# Nanobody edits against Pseudomonas FlhE

The target was the flagellar protein FlhE from Pseudomonas.

Target sequence: MVINMLKTFAFAMTATGLAVFSTTASAGEYQSSVMLPAVFAKNYDYTAYLPVKGSPPSNVNISNVTWNWSVVGWPDQFSVRLCAGTASNCIDVSRQRSSSTNSFFAHNPNKQFFYILRAGTNTLVPVGGQEGKITVQW

Starting nanobody, numbered sequentially along the chain: QVQLVQSGGGLVQAGGSLRLSCAASVRLSDIIPMGWYRQAPGKQRELVADIARDGRTLYADSGKGRFTISRDNAKNTVYLQMNRLKPEDTAVYYCHAYDPRFEGGMAWGQGTQVTVSS

Co-folded model of the target and the binder:
């Protein structure tokens, strides 16, 4: 019981020791993409997760995020948010299919990014999904 | 996470037909939506067809009128019937499913080569 916790501590220290020893921050970037789902329901949040690529650090801030997203056509009242970690940390990207931002500077690049898609009451559904992309720099 | 297993595909002459199948490891009633994308060499992956839980369908213009998507809930399987195939339909076809109950949301099958000879 206590011995097992000590073995777990030693194993965790060994594993986390490699991660801790790699704490030296450096500039970097990764790119990720996802196919956006077709949106059939109005007034319903669809999520599309952008896989984290490589091993981005957890001890530095993001310097810049560039996004690109697309859907078929130009649907009215269609909203898109770009989020880091949780849905409480999003920016509205509905009006620009491609741009960049420093609004995520308080977050680390190992955070999971995702899009939230929503057709409004007057949006003609279904809306066909296309590709969503992100470049995360630190 | 949802597992998607594809079958079908292969080599066919122009004008011919193929039927693609995609079996899901979960009930299709839990998936919103499911369908196919395709990717030709050097091109972006593009939508082919989707089918919603309630049976509504969406077709890309490239296959509209020639392709039919359908579902069999008892077999947890979605089908893509492709008729009057053209050489420009040559691509790897990927089944996909959106399942908001699992992290990532989107799941993909392994890919099935479709080759249409002129």
């Amino acid at each position: 019981m206590v011995i097992n916790m000590l073995k777990t501590f030693a194993f965790a220290m060994t594993a986390t020791g490699l991660a801790v020893f790699s704490t030296t921050a450096s500039a970097g970037e990764y790119q990720s993409s996802v196919m956006l789902p077709a949106v059939f329901a109005k007034n319903y949040d669809y999520t599309a997760y952008l896989p984290v690529k490589g091993s981005p650090p957890s001890n530095v801030n993001i310097s810049n995020v560039t996004w690109n997203w697309s859907v078929v056509g130009w649907p009215d009242q269609f909203s898109v948010r770009l989020c880091a970690g949780t849905a409480s940390n999003c920016i509205d990207v509905s009006r620009q299919r491609s741009s960049s931002t420093n609004s995520f500077f308080a977050h680390n690049p190992n955070k999971q990014f995702f899009y939230i898609l929503r057709a409004g009451t007057n949006t003609l559904v279904p809306v066909g999904g296309q590709e969503g992309k992100i470049t995360v720099q630190w | 996470q949802v597992q998607l297993v594809q079958s079908g595909g292969g080599l066919v002459q122009a004008g011919g037909s193929l039927r693609l199948s995609c079996a899901a490891s979960v009930r299709l009633s839990d998936i919103i939506p499911m369908g196919w994308y395709r990717q030709a060499p050097g091109k972006q992956r593009e939508l082919v067809a989707d089918i919603a839980r309630d049976g509504r369908t969406l077709y890309a213009d490239s296959g509209k009128g020639r392709f039919t998507i359908s579902r069999d809930n008892a077999k947890n399987t979605v089908y893509l019937q492709m008729n009057r195939l053209k050489p420009e339909d040559t691509a790897v076809y990927y089944c996909h499913a959106y399942d908001p109950r699992f992290e990532g949301g989107m799941a993909w099958g392994q890919g099935t080569q479709v080759t249409v000879s002129s």

All structures and binding effects here were computed rather than measured.

## P33S

The first mutant replaced Pro33 in the binder's CDR1, which rested against Phe40 in a target loop. Predicted affinity rose sharply relative to the starting design. Ser33 kept the Phe40 contact, and binder Leu58 now reached the same ring. A small side chain without proline's backbone constraint may have let the binder settle around Phe40. This mutant became the reference, the best design so far and the basis for further edits.

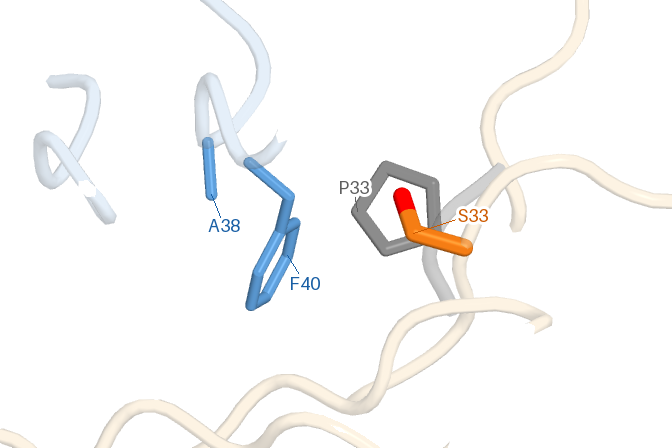
P33S beside target Ala38 and Phe40, with the old side chain in gray, the new one in orange and target residues in blue. These views use one predicted model apiece and draw its polar contacts as dashes; some don't hold up in repeat predictions, and the text doesn't count them.

## D50G + R56W

Both edits fell in CDR2. Asp50 lay against target Ala38 and Phe40, while Arg56 touched Phe40 and hydrogen-bonded to its backbone. With this pair included, the binder was predicted to underperform the reference by a wide margin. No reliable binding pose emerged. Removing one side chain and adding a bulky one may have disrupted the fit around Phe40, but the effects could not be separated.

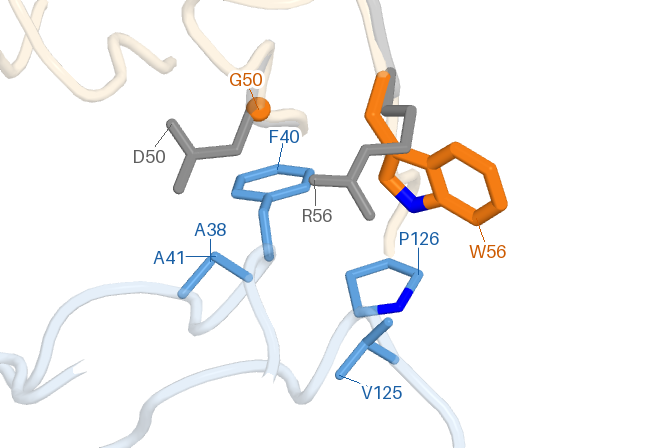
D50G + R56W laid onto the earlier pose, with target Ala38, Phe40, Ala41, Val125 and Pro126.

## I51D

Ile51, in CDR2, only grazed target Phe40. Against the reference, the mutant's predicted binding was much weaker. Asp51 was just as peripheral, so the contacts did not explain the loss. This position usually faces a nanobody's core, where a charge could unsettle the neighboring residues that meet the target.

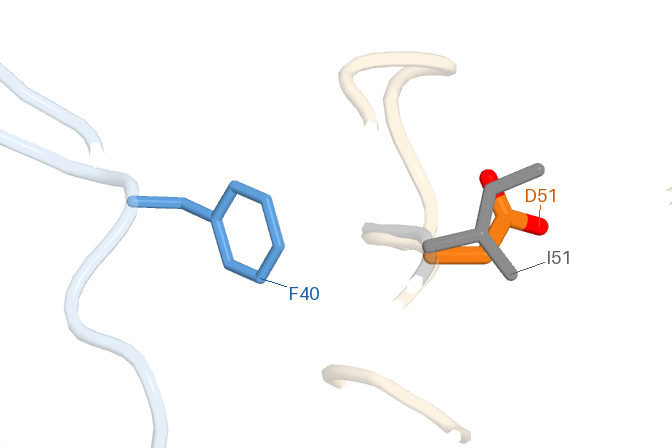
I51D with target Phe40.

## L58Y + Y98L

Leu58 in CDR2 sat against target Phe40 and Pro126. Tyr98 in CDR3 contacted target Pro37, Tyr46 and Thr47, and hydrogen-bonded to the Thr47 backbone. The double mutant's computed binding fell far below that of the reference. Its placement on the target was uncertain. Leucine could not supply Tyr98's ring or hydroxyl, and tyrosine might have crowded position 58, so either edit could have been responsible.

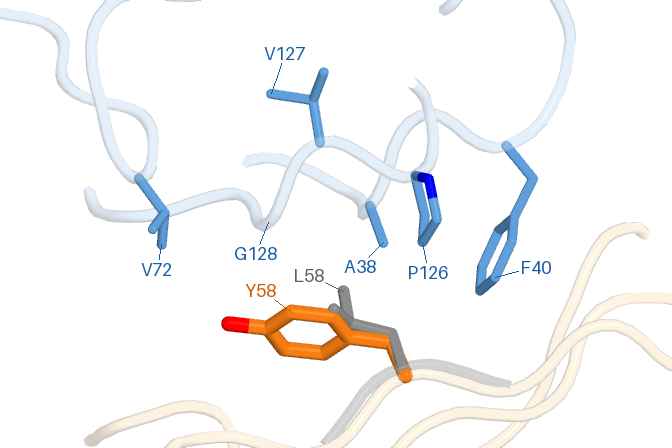
L58Y in the double mutant, laid onto the earlier pose, with target Ala38, Phe40, Val72, Pro126, Val127 and Gly128.

## S33Y

This edit put an aromatic ring in place of Ser33, the CDR1 residue touching target Phe40. In the model, it appeared to impair binding severely. Tyr33 nevertheless contacted target Pro37, Ala38 and Phe40 and formed a hydrogen bond to the Ala38 backbone. Those added contacts did not account for the result, although fitting a large ring so close to the target loop may have carried a cost.

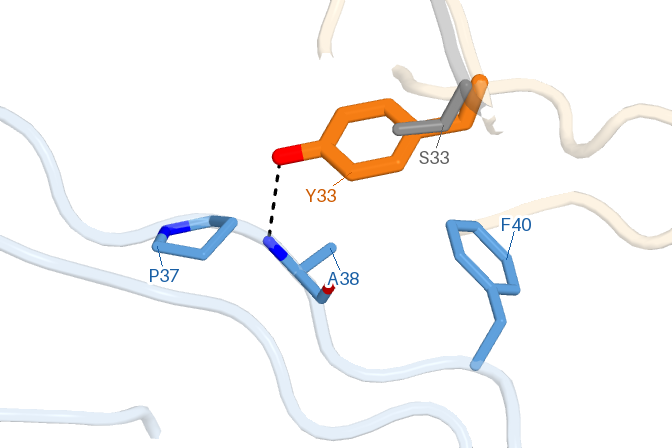
S33Y with target Pro37, Ala38 and Phe40.

## D50W

Asp50, next to target Ala38 and Phe40, was changed on its own to tryptophan. Predicted affinity dropped steeply relative to the reference, and the model found no convincing pose. The indole was probably too large for this spot. Together with the earlier glycine-containing mutant, this was consistent with a need for a compact side chain, though it did not show whether the negative charge mattered.

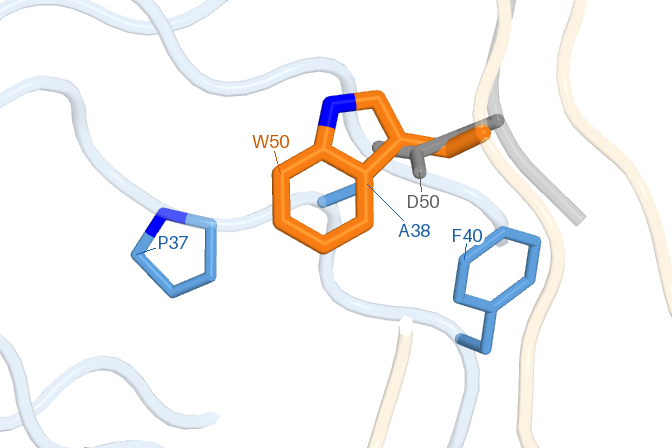
D50W with target Pro37, Ala38 and Phe40.

## A52I + Y98R

Ala52 in CDR2 touched target Phe40, and Tyr98 bridged target Pro37, Tyr46 and Thr47. With both replaced, the binder was expected to fall far short of the reference. It could not be placed on the target with confidence. Isoleucine may have crowded Phe40, while flexible, charged arginine seemed a poor substitute for a ring on an uncharged patch. Neither explanation was tested separately.

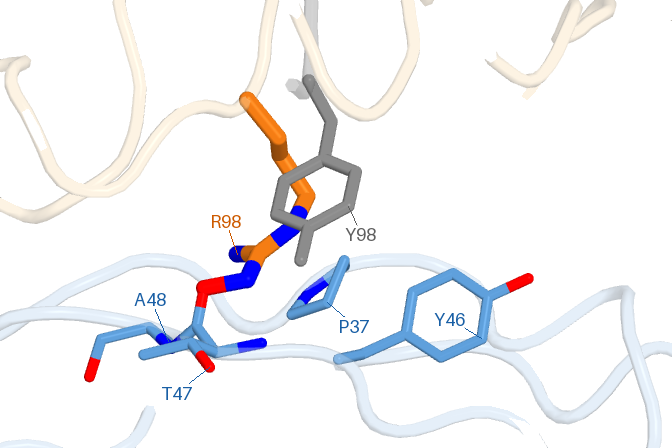
Y98R in the double mutant, with target Pro37, Tyr46, Thr47 and Ala48.

## Y98V

Here the only edit was at Tyr98, which contacted target Pro37, Tyr46 and Thr47. Compared with the reference, modelled binding was far weaker. Val98 retained Tyr46 but lost Pro37 and Thr47, including the backbone hydrogen bond. The pose shifted: binder Leu58 left target Phe40, and framework Gln44 gained contact and a hydrogen bond with target Glu131. Tyrosine's reach and hydrogen bonding therefore seemed to help hold the binder in position.

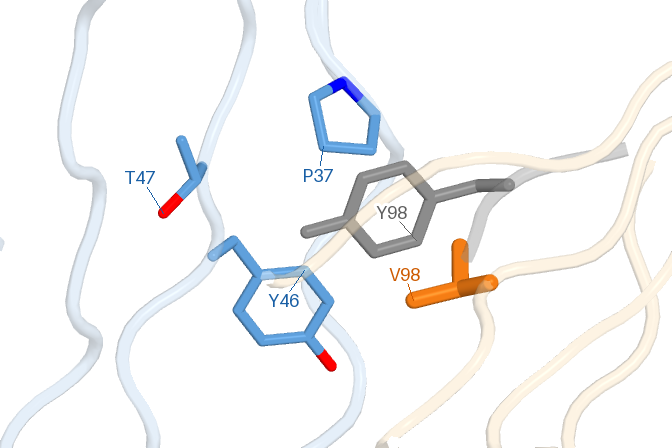
Y98V with target Pro37, Tyr46 and Thr47.

## R56S

Serine replaced Arg56, which lay against target Phe40 and hydrogen-bonded to its backbone. This mutant's predicted binding was on par with that of the reference. Ser56 still touched Phe40 but made no such hydrogen bond, suggesting that both the bond and the positive charge were dispensable. The reference kept Arg56 and still differed from the start only by P33S.

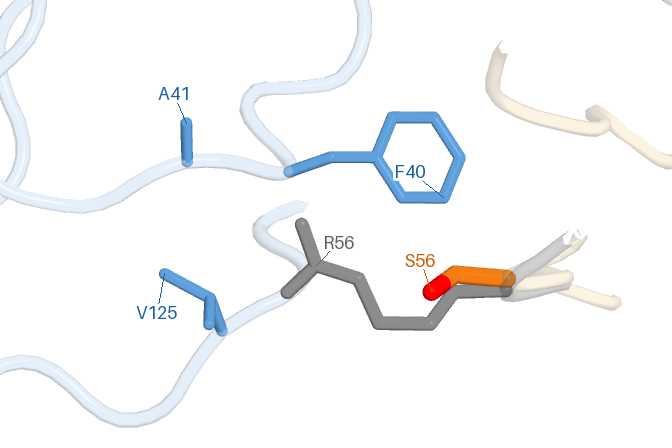
R56S with target Phe40, Ala41 and Val125.

## I32L + G105Y

Ile32 in CDR1 only brushed target Tyr44 and Tyr46, and Gly105 in CDR3 scarcely reached target Tyr49. Modelled together, the edits appeared to enhance binding. Leu32 settled against Tyr44, Tyr105 lay against Thr47 and Tyr49 on a target strand, and binder Gln44 hydrogen-bonded to target Glu131. Both new side chains plausibly covered aromatic surface that had gone largely unused, although this mutant could not apportion the gain. It became the reference.

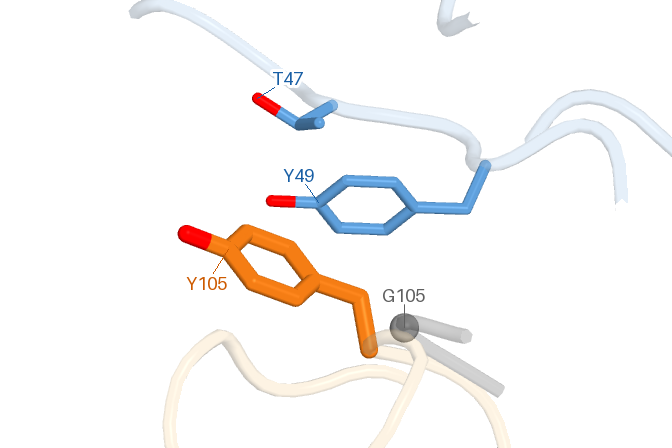
G105Y in the double mutant, with target Thr47 and Tyr49.

## L32Y

The newly introduced Leu32, in contact with target Tyr44, was changed to tyrosine. Predicted affinity stayed about level with the reference. Tyr32 made no stable target contact, but binder Ile31 took over at Tyr44, perhaps compensating. Binder Gln44 lost its hydrogen bond to target Glu131, and binder Arg45 and Leu58 lost contact with target Met35 and Phe40, respectively. None of these interactions looked essential here. Leu32 was retained.

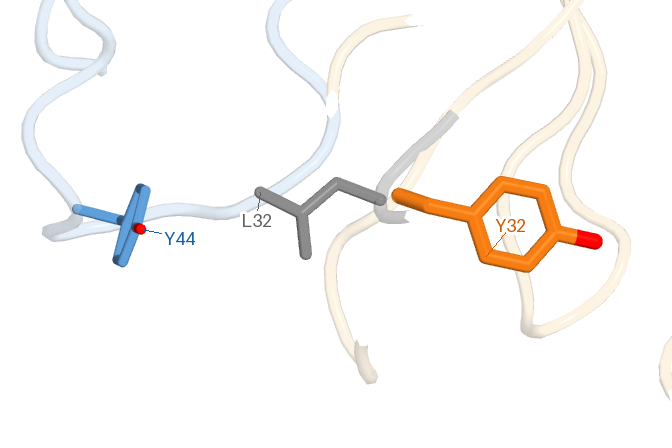
L32Y with target Tyr44.

## R56L

Leucine was tried in place of Arg56, with its Phe40 contact and hydrogen bond to the target backbone. With this edit, the binder was predicted to track the reference closely. Leu56 lost the hydrogen bond but touched both target Phe40 and Pro126. As with serine, the result suggested that position 56 tolerated quite different chemistry. Arg56 stayed.

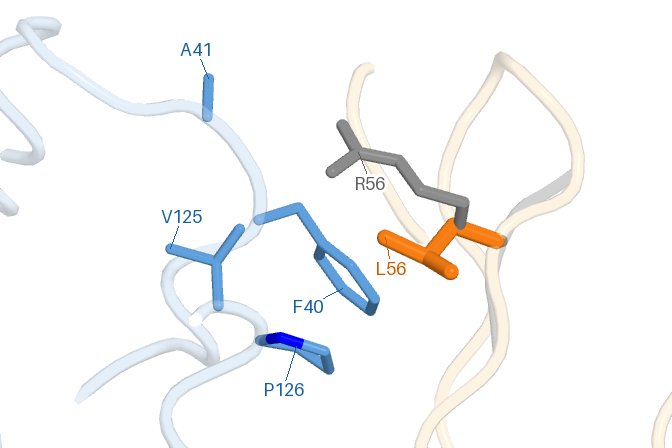
R56L with target Phe40, Ala41, Val125 and Pro126.

## Y105G

This edit reverted Tyr105, which covered target Thr47 and Tyr49, while leaving Leu32 in place. Against the reference, computed binding was weaker. Gly105 had only marginal contact with Tyr49, and the hydrogen bond from binder Gln44 to target Glu131 disappeared, though binder Met106 gained contact with target Met35. The reversion isolated a benefit of Tyr105, probably from its ring lying against the target strand. Tyr105 was kept.

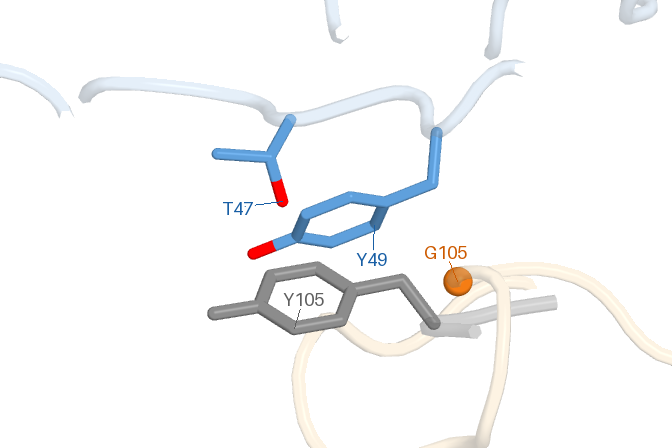
Y105G with target Thr47 and Tyr49.

## G104Q

Gly104, the adjacent CDR3 residue, was only just within reach of target Tyr49. The glutamine mutant's predicted binding was stronger than that of the reference. Gln104 rested against Tyr49 and hydrogen-bonded to target Gln112. Glutamine likely suited the site because its methylene groups could meet the aromatic ring while its amide reached a polar partner. This mutant became the reference.

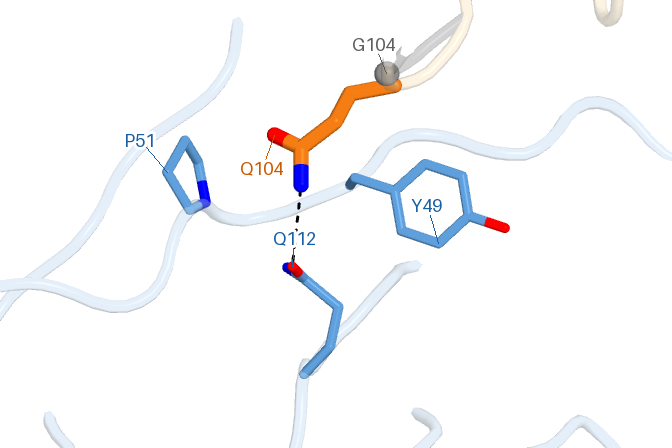
G104Q with target Tyr49, Pro51 and Gln112.

## R56F + Y98W

Arg56 contacted target Phe40, and Tyr98 contacted target Pro37, Tyr46 and Thr47, each with a hydrogen bond to the target backbone. In the model, replacing them with phenylalanine and tryptophan appeared to weaken binding greatly. No dependable pose was obtained. Trp98 was the likelier cause, given the sensitivity of that position and tryptophan's different shape. However, both mutants with an aromatic residue at 56 had fared poorly, so Phe56 could not be cleared.

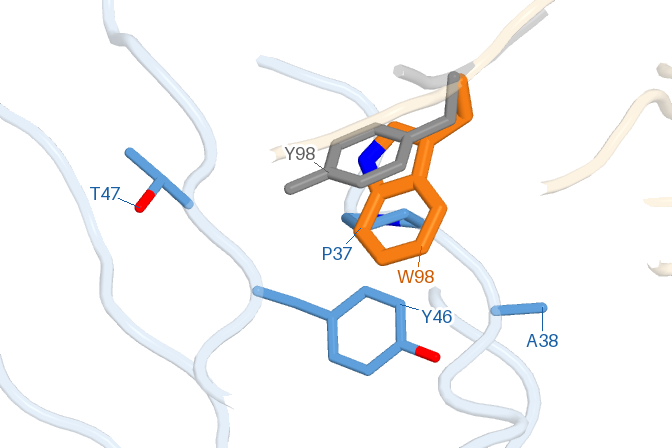
Y98W in the double mutant, laid onto the earlier pose, with target Pro37, Ala38, Tyr46 and Thr47.

## S33G

Glycine replaced Ser33, removing the side chain beside target Phe40. Predicted affinity fell far below the reference, and the binder's position became uncertain. Glycine may have left a gap or made CDR1 too flexible. With proline and tyrosine also well behind serine, this position seemed to need a closely matched side chain, and smallness alone was not enough.

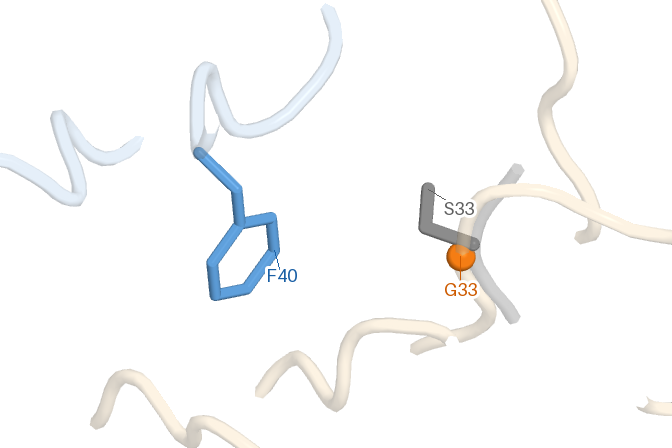
S33G with target Phe40.

## The final design

The best design carried I32L + P33S + G104Q + G105Y. It was predicted to bind far better than the starting nanobody, with a confidently modelled interface.

Final sequence: QVQLVQSGGGLVQAGGSLRLSCAASVRLSDILSMGWYRQAPGKQRELVADIARDGRTLYADSGKGRFTISRDNAKNTVYLQMNRLKPEDTAVYYCHAYDPRFEQYMAWGQGTQVTVSS

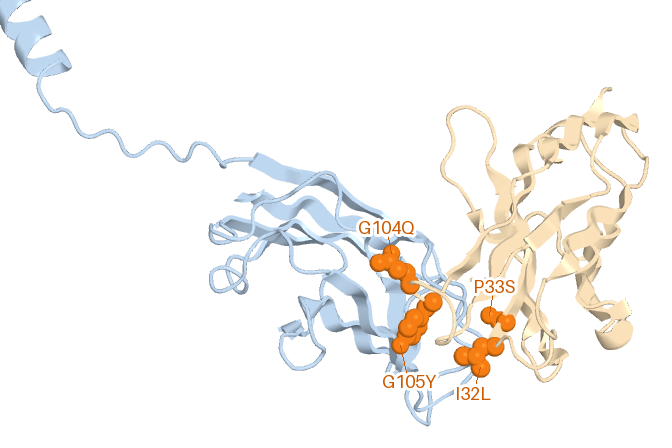
The whole final complex, with the target in pale blue, the binder in pale orange and the side chains that differ from the start as orange spheres.

## What the predictions favored

The predictions favored a close fit around target Phe40, with compact Ser33, Asp50 and Ala52 on the binder and Leu58 extending to target Pro126. Serine was the best residue tried at 33, and tryptophan at 50 was strongly disfavored. Ala52 and Leu58 were changed only in pairs, leaving their individual requirements uncertain. Ile51 was worth preserving despite its minimal contact.

Binder Tyr98 appeared to be the other anchor, spanning target Pro37, Tyr46 and Thr47 and hydrogen-bonding to the backbone. Every mutant lacking it was predicted to bind much more weakly, although only valine was tested alone. Further along CDR3, the predictions favored side chains that reached target Tyr49: an aromatic ring at 105 and a long polar residue at 104 that could also bond to target Gln112. Binder Met106 against target Val34, Pro37 and Ala48, and framework Tyr37, Arg45 and Trp108 against target Met35, also contributed contacts but were never edited.

There was more freedom at binder position 56, which accepted arginine, serine or leucine, and at 32, where leucine and tyrosine performed alike. The changes to avoid, by these predictions, were added bulk at 33 or 50, glycine at 33, aspartate at 51 and replacement of Tyr98.